# Fitting a minibinder to a prevent-host-death protein

A surface that mixes acidic side chains with exposed nonpolar ones poses a chemical problem: covering the nonpolar groups is favorable, but taking water away from the neighboring charges is costly. The target here, a prevent-host-death protein from Actinomycetes, offers such a site across its strands, loops and helices.

Target sequence: MAVHYDSYTDARAHLKDLLDAAERGRVATVRRDARTTAVVDRERLRYFLTSVCHSKAEVVAEAGGWSVFIPGLPLAADGATFDEAVDEMVDALREYADDWQDHLLDAPNHANNWGLVQLIVLSDDDQLREWLIGAGR

The binder is a helical protein of 65 residues that starts as: MSAELIRLLFSIPVDMTEEEREKRIERLEKEGAAKVDPEDLRRLRRRMSPKKREAFDRIMEELYG

Predicted starting complex, target first:
């Protein structure tokens, strides 16, 4: 089974084979003009991203509640309880990923966050909570 | 943006004495708060509880106003 397709037309004609290869853990590549695109299994990519993109979130108890910070990123949230603060940070991460895809990808101080953004997009809320608190061990 | 700067910006105490406020402003200036991208400041502000936001806005007025 080929894992590389030289054109859009070739990939389209063999879409099932392409998707089957990706599902089995291969990376299928498709060339369009001068650019090559990769198709990868969603969960395998997410898992890899968690191994290279570690949460550095700090959770701090304070008067009247809890705060969550991500050092090096302009992301913080608070809540009356620990769980509420973490849930607010999940929402903050979702908003950040949207802003990144909309315009921050072109900003020098945010451009290098592709991996974090993909991890956010590819994770459900439970997975993101686990990633934030490190309990996903 | 440093972890210290994020903490100082996000967790401005609601009830500060005049001395405490002056120290907080000095610390924010030292950590470079005036140079933070306005969009990043808005992002942090959006996630603050109402009382934190009020405290934040007062401090930002002194830093920029």
């Amino acid at each position: 089974m080929a894992v590389h397709y030289d054109s859009y037309t070739d990939a389209r004609a063999h879409l099932k084979d392409l998707l089957d290869a990706a599902e089995r853990g291969r990376v299928a590549t498709v060339r369009r003009d001068a650019r090559t695109t990769a198709v990868v299994d969603r969960e395998r990519l997410r898992y890899f991203l968690t191994s290279v993109c570690h949460s550095k979130a700090e959770v701090v108890a304070e008067a009247g509640g809890w705060s969550v910070f991500i050092p090096g990123l302009p992301l913080a949230a608070d809540g009356a309880t620990f769980d509420e603060a973490v849930d607010e940070m999940v929402d903050a991460l979702r908003e950040y990923a949207d802003d990144w895809q909309d315009h921050l990808l072109d900003a020098p101080n945010h451009a290098n966050n592709w991996g974090l953004v993909q991890l956010i997009v590819l994770s459900d809320d439970d997975q993101l909570r686990e990633w934030l608190i490190g309990a996903g061990r | 943006m440093s972890a210290e700067l994020i903490r100082l910006l996000f967790s401005i105490p609601v009830d500060m004495t005049e001395e405490e406020r002056e120290k907080r402003i000095e610390r924010l200036e030292k950590e470079g708060a005036a140079k933070v991208d306005p969009e990043d400041l808005r992002r942090l502000r959006r996630r603050m509880s109402p009382k934190k936001r009020e405290a934040f806005d007062r401090i930002m007025e002194e830093l920029y106003g």

Every structure and every effect on binding described here is predicted by computation, not measured.

At the outset, the binder's first helix lies against the target's strands and the loop around target P71. Its third helix runs past target P74 and L75 and the helical stretch from E88 to D99, while its fourth reaches target E62 and D78. Each round changes the baseline, meaning the best design so far, and is judged against it. All changes are to the binder.

## Round 1: R43Y

What happens when tyrosine replaces an arginine in the third helix?

Predicted binding is weaker. Binder R43 rests against target L75 and Y96 and forms a salt bridge with D99. Tyrosine keeps those neighbors, adds target P74, and hydrogen-bonds to D99 and the Y96 backbone. These gains apparently cannot make up for the lost charge pairing.

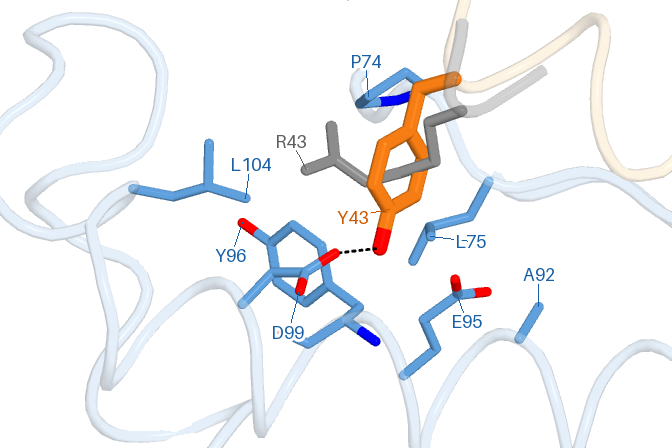
R43Y beside target P74, L75, Y96 and D99, with the old side chain gray, the new one orange and target residues blue. The close-ups each come from a single predicted structure, whose polar contacts are dashed; some don't hold up in repeat predictions, and the text doesn't count them.

## Round 2: I6V/R47E

How does the binder fare with a smaller side chain at position 6 and a reversed charge at 47?

It scores far below the baseline, and no reliable bound arrangement emerges. In the baseline, I6 touches target P71, and R47 forms salt bridges with target E88 and E95. A glutamate would probably repel those acids, though this round cannot separate the two changes.

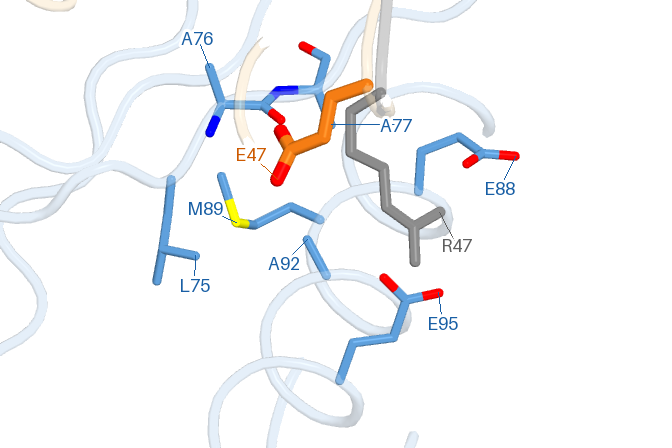
R47E overlaid on the earlier design's pose, near target E88, A92 and E95.

## Round 3: I6V/R46N

What if the same valine comes with an asparagine at position 46?

The modelled interaction gets stronger, and I6V/R46N enters the baseline. V6 gives up target P71 and only grazes F69 and the stretch from L73 to A76, while N46 drops the arginine's salt bridge to target E95. Binder S49 gains a hydrogen bond to target D78, and binder M1 loses its backbone bond to target G72. These contacts do not readily explain the gain, but valine's acceptance here points to R47E as the trouble in round 2.

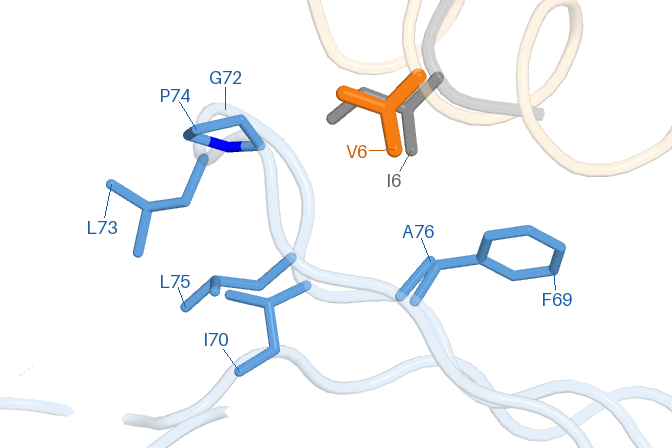
I6V with target F69, L73, P74, L75 and A76.

## Round 4: V6R/R7Q/F10Y

What follows from moving the first helix's arginine back one position and adding a hydroxyl to its aromatic ring?

Predicted binding is much weaker, with the binder's placement uncertain. Before the changes, V6 borders nonpolar residues, R7 pairs with target E58, and F10 lies on the target's strands at F69 and A76 to D78. Polar groups may be costly to bury here, and the missing salt bridge may also matter.

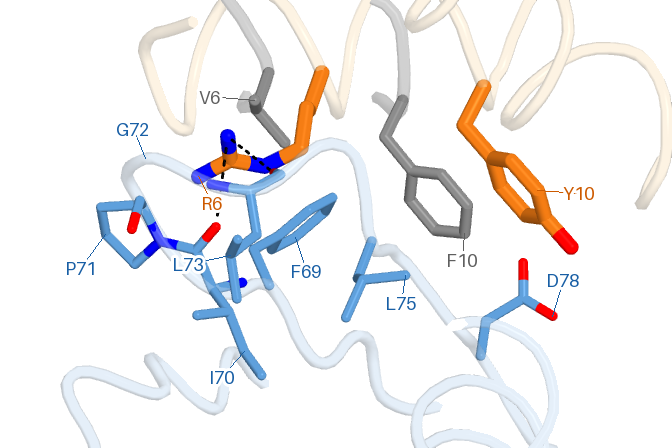
F10Y and V6R near target F69, L73, L75 and D78.

## Round 5: F10L/L44E/R47E

How do a leucine in the first helix and two glutamates in the third affect the design?

It scores far below the baseline and has no dependable pose. The changes remove F10's ring from the strands, charge the position that covers target P74, L75 and A76, and reverse the charge facing target E88 and E95. Any of these could be responsible.

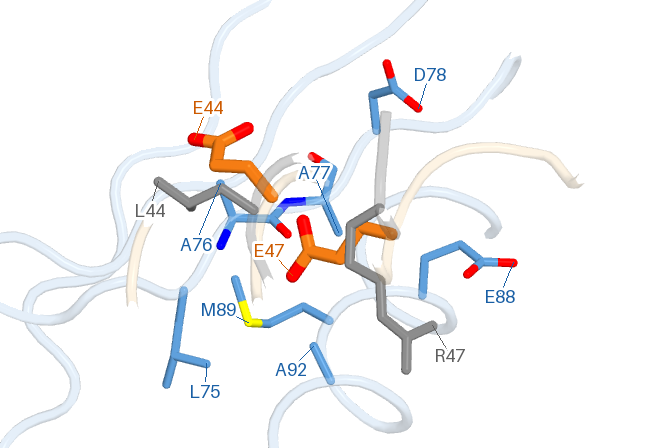
R47E and L44E superimposed on the earlier design's pose, with target L75, A76, D78 and E88.

## Round 6: S11L/K23A/K51A

What comes of turning a loop serine into leucine and two lysines into alanine?

This variant is expected to be a stronger binder, and all three changes carry forward. Where S11 only skims the target, L11 settles against target V60 and F69. Positions 23 and 51 make no lasting contact before or after, so the new nonpolar packing is the likeliest cause, although it is not tested alone. Among other shifts, binder V6 takes over from F10 on target F69, and binder S49 loses its side-chain hydrogen bond to target D78.

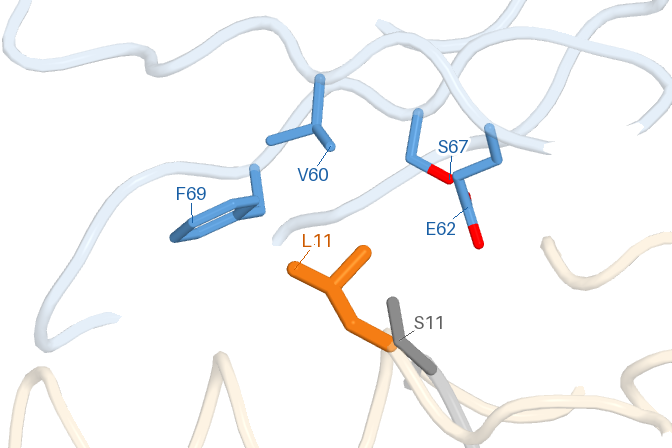
S11L beside target V60, E62, S67 and F69.

## Round 7: R7E/R43H/S49K

What is the effect of exchanging two arginines for glutamate and histidine while adding a loop lysine?

The modelled interaction gets weaker. E7 still touches target F69 but now sets a negative charge beside target E58, the arginine's former partner. H43 offers target D99 a hydrogen bond in place of a salt bridge and leaves Y96. K49 leans on target D78 without serine's backbone hydrogen bond. Poorer charge matching is a plausible explanation.

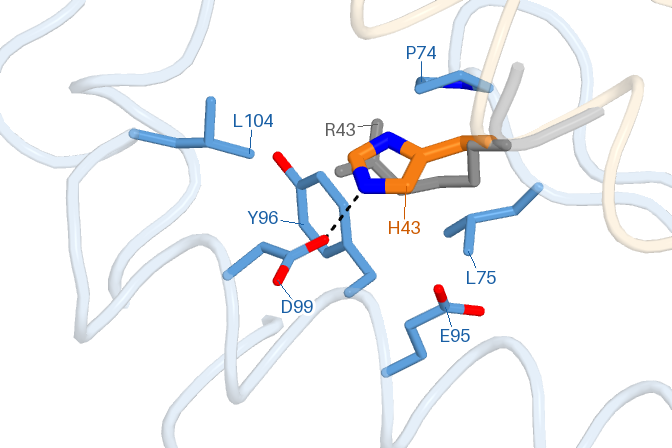
R43H near target Y96 and D99.

## Round 8: R43A/K52L

Where does the design land when two basic residues become nonpolar?

It scores far below the baseline, and its position on the target is unresolved. R43's salt bridge to target D99 becomes impossible, as do K52's salt bridges to target E62 and D78 and its hydrogen bond to S67. Losing charge pairs at both ends of the site probably accounts for the drop.

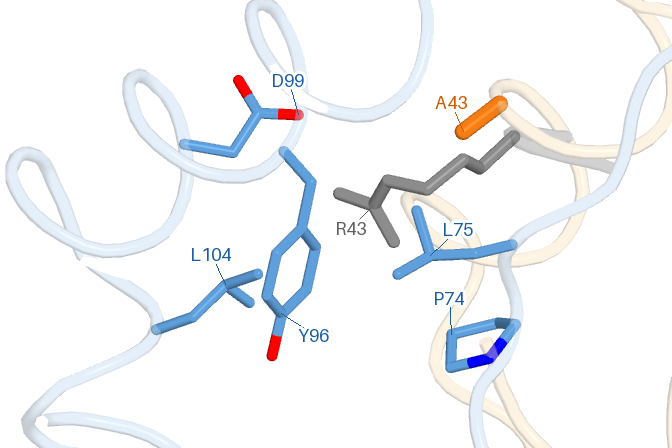
R43A placed on the earlier design's pose, near target L75, Y96 and D99.

## Round 9: D37I/R47V

How do branched nonpolar side chains perform at positions 37 and 47?

Predicted binding is far weaker, and no trustworthy complex appears. In the baseline, D37 merely brushes target N109, whereas R47 lies against target A76, D91 and A92, bonds to the D91 backbone and pairs with E88 and E95. Valine has neither the reach nor the charge for that role, making it the likelier cause.

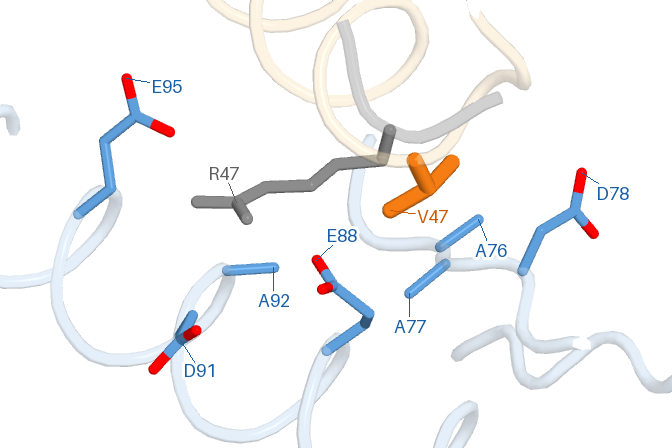
R47V overlaid on the earlier design's pose, among target E88, D91, A92 and E95.

## Round 10: D40T/R47G

What do threonine and glycine do in the third helix?

The result is expected to be a much weaker binder, with no clear docking position. Binder D40 normally touches target P74 and hydrogen-bonds to H110, which threonine may not reproduce. Glycine removes the whole R47 side chain and may also loosen the helix.

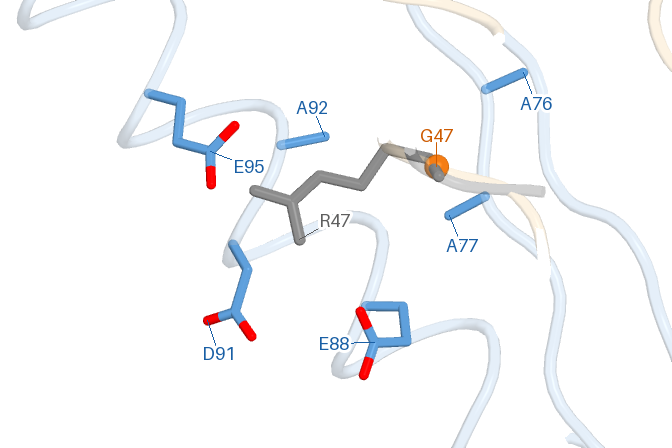
R47G with target A76, E88, D91 and E95.

## Round 11: E39D/L44I

What happens when an acid is shortened and a leucine becomes its isomer?

The modelled interaction gets much weaker. Binder E39 sits near the like-charged target D99 but touches and hydrogen-bonds to H103; D39 loses that hold and scarcely reaches target L104. I44 keeps target P74 but loses L75. Length and branching seem to matter even when chemical class is preserved, though each change's share is unknown.

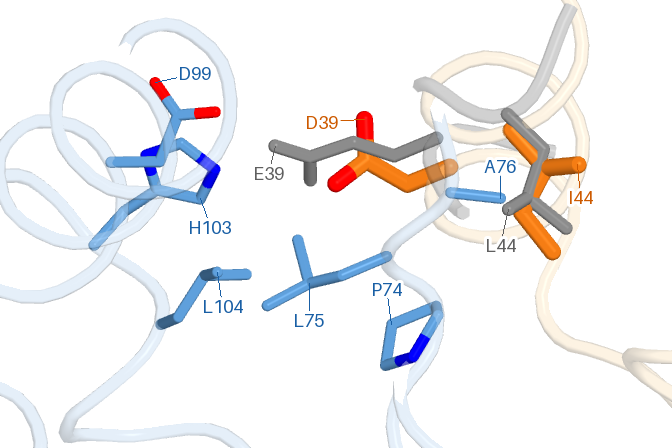
L44I and E39D with target P74, L75, H103 and L104.

## Round 12: R7N/F10L

How does the first helix do with asparagine at 7 and leucine at 10?

The variant scores far below the baseline and cannot be placed with confidence. Asparagine cannot reproduce R7's salt bridge to target E58. Leucine lacks the flat ring that F10 lays across target S67, A76, A77 and D78, so it may fit the strands less well.

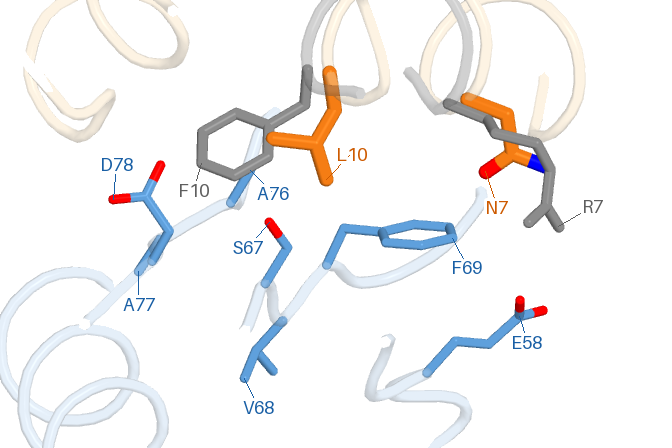
F10L and R7N near target E58, S67, F69 and A76.

## Round 13: A3L/R42P

What results from a larger side chain at position 3 and a proline at 42?

Predicted binding is much weaker, leaving the pose in doubt. Binder A3 sits against target P71, where leucine might be crowded. Binder R42 has no persistent contact, but proline could distort the third helix and displace the neighbors that do.

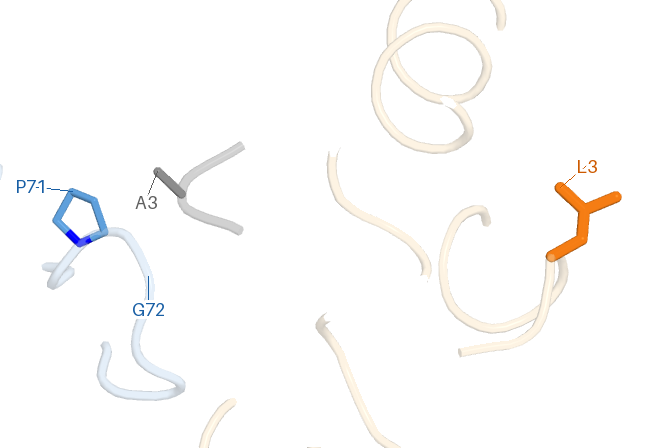
A3L superimposed on the earlier design's pose, beside target P71 and G72.

## Round 14: R43M

How does methionine, long and flexible but uncharged, compare with arginine at position 43?

It scores below the baseline. M43 keeps target Y96 and adds P74 and L104, but the salt bridge to D99 is gone. Binder M1 also loses target P74, and binder L44 loses target L75. As in round 1, extra packing seems a poor trade for the charge.

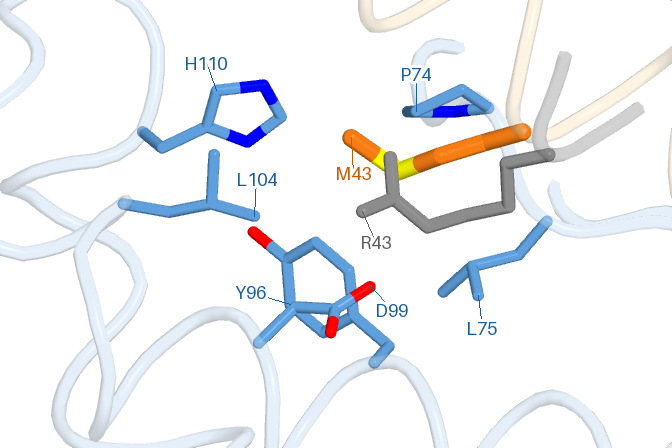
R43M among target P74, Y96, D99 and L104.

## Round 15: S49R

What does arginine do in the loop between the third and fourth helices?

Predicted binding is stronger, so S49R joins the baseline. R49 retains serine's backbone hydrogen bond to target D78, rests against that residue, and adds salt bridges to target E62 and D78. Binder V6 also picks up target L73, and binder L44 regains target A76. This single change earns the credit, probably through its new charge pairs. Lysine here in round 7 forms no such bridges, though it comes with other changes.

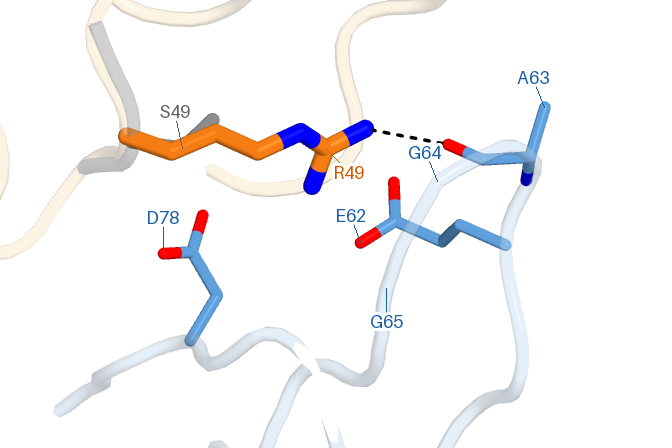
S49R beside target E62 and D78.

## Round 16: F10V/D40A/R43M

What if positions 10 and 40 shrink while 43 becomes methionine?

The design is expected to be a far weaker binder. V10 touches target F69 and A76 but gives up S67, A77 and D78. A40 loses the hydrogen bond to target H110 and hardly meets P74, and M43 cannot pair with target D99. A new hydrogen bond from binder N46 to target E95 evidently does not offset these and other losses.

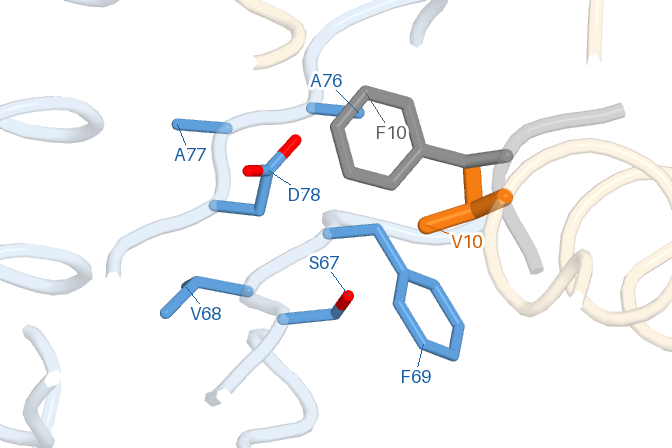
F10V with target S67, F69, A76, A77 and D78.

## Round 17: V6M/L11P

How does the binder respond to methionine at 6 and proline at 11?

The modelled interaction gets far weaker, and no settled pose is found. In the baseline, V6 fits against target F69, G72 and L73, and L11 covers target V60 and F69. Methionine may be too long for its space, while proline may reshape the loop and forfeit leucine's packing.

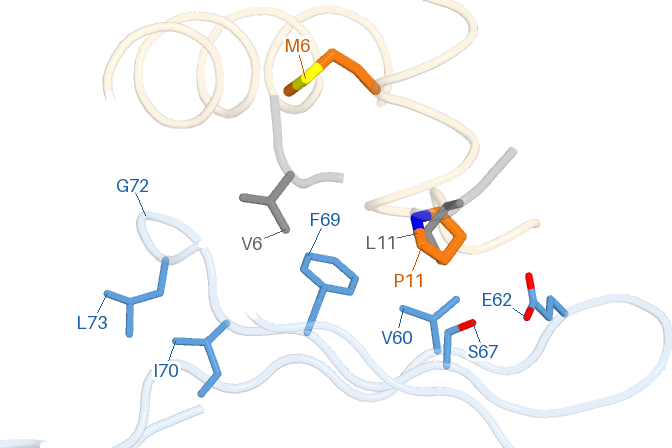
L11P and V6M near target V60, F69, G72 and L73.

## Round 18: R43Y

How does the change from round 1 fare on the present baseline?

This time predicted binding is much weaker. Y43 contacts target P74, E95 and L104 and hydrogen-bonds to D99, but gives up the salt bridge and the packing on Y96. Binder M1 and V6 lose target P74 and L73, respectively. Leaving target Y96, which tyrosine keeps in round 1, may contribute to the larger penalty.

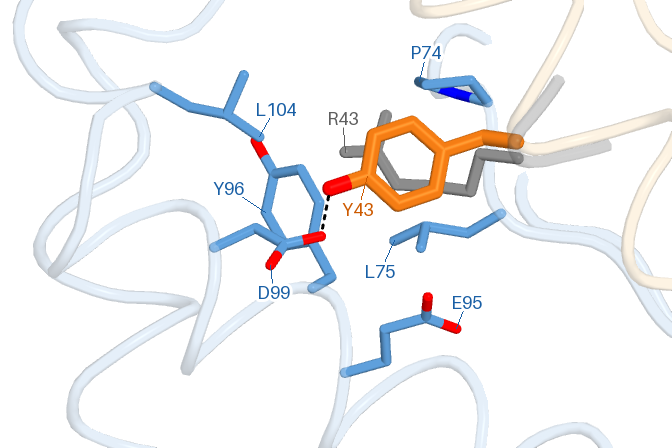
R43Y among target P74, E95, Y96, D99 and L104.

## Round 19: R7I/D40W/R43M

What happens when three charged residues become hydrophobic?

The variant scores far below the baseline, without a credible bound structure. The changes remove the partners of target E58 and D99 and put a bulky ring where binder D40 meets target P74 and H110. Lost charge pairing and crowding are both plausible causes.

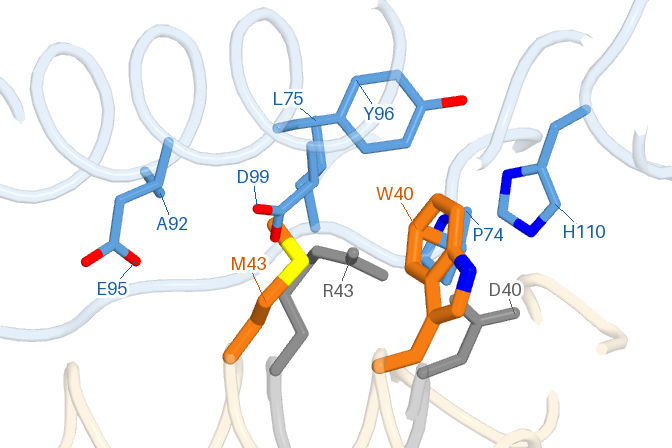
D40W and R43M near target P74, Y96, D99 and H110.

## What this target wants from a binder

The best design carries I6V/S11L/K23A/R46N/S49R/K51A, and its predicted binding is far stronger than the starting design's, with a confidently modelled interface.

Its sequence is: MSAELVRLLFLIPVDMTEEEREARIERLEKEGAAKVDPEDLRRLRNRMRPAKREAFDRIMEELYG

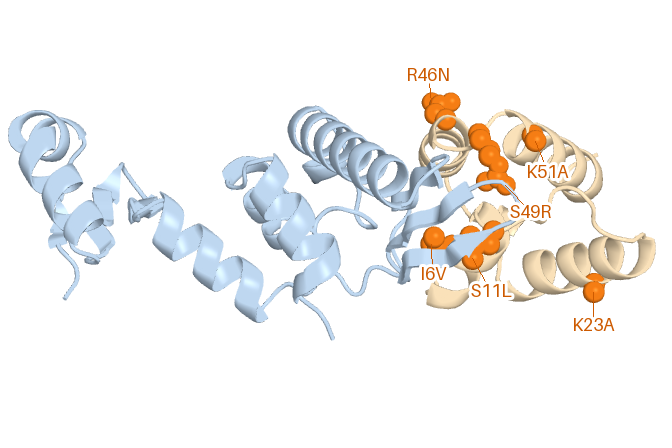
The whole final complex, with the target pale blue, the binder pale orange and side chains that differ from the start as orange spheres.

The predictions favor long, positive side chains aimed at particular target acids: R7 at E58, R43 at D99, R47 at E88 and E95, and R49 and K52 at E62 and D78. Single changes support arginine at 43 and 49, while the case for the others rests on combined changes. Placement seems to count for more than total charge, since the binder sheds K23, R46 and K51 in rounds that improve it.

Between those charge pairs, the predictions favor closely fitted nonpolar residues: V6 by target F69 and L73, the F10 ring on the strands, L11 on target V60 and F69, and L44 on target P74 to A76. Binder E39 and D40 supply hydrogen bonds to target H103 and H110.

They disfavor trading the charge at 43 for more packing. Variants also fare poorly when they remove or reverse the other charges in the retained salt bridges, put charge or a different shape into the nonpolar contacts just described, or bring proline or glycine into the third helix, though each of those lessons comes from several changes made together.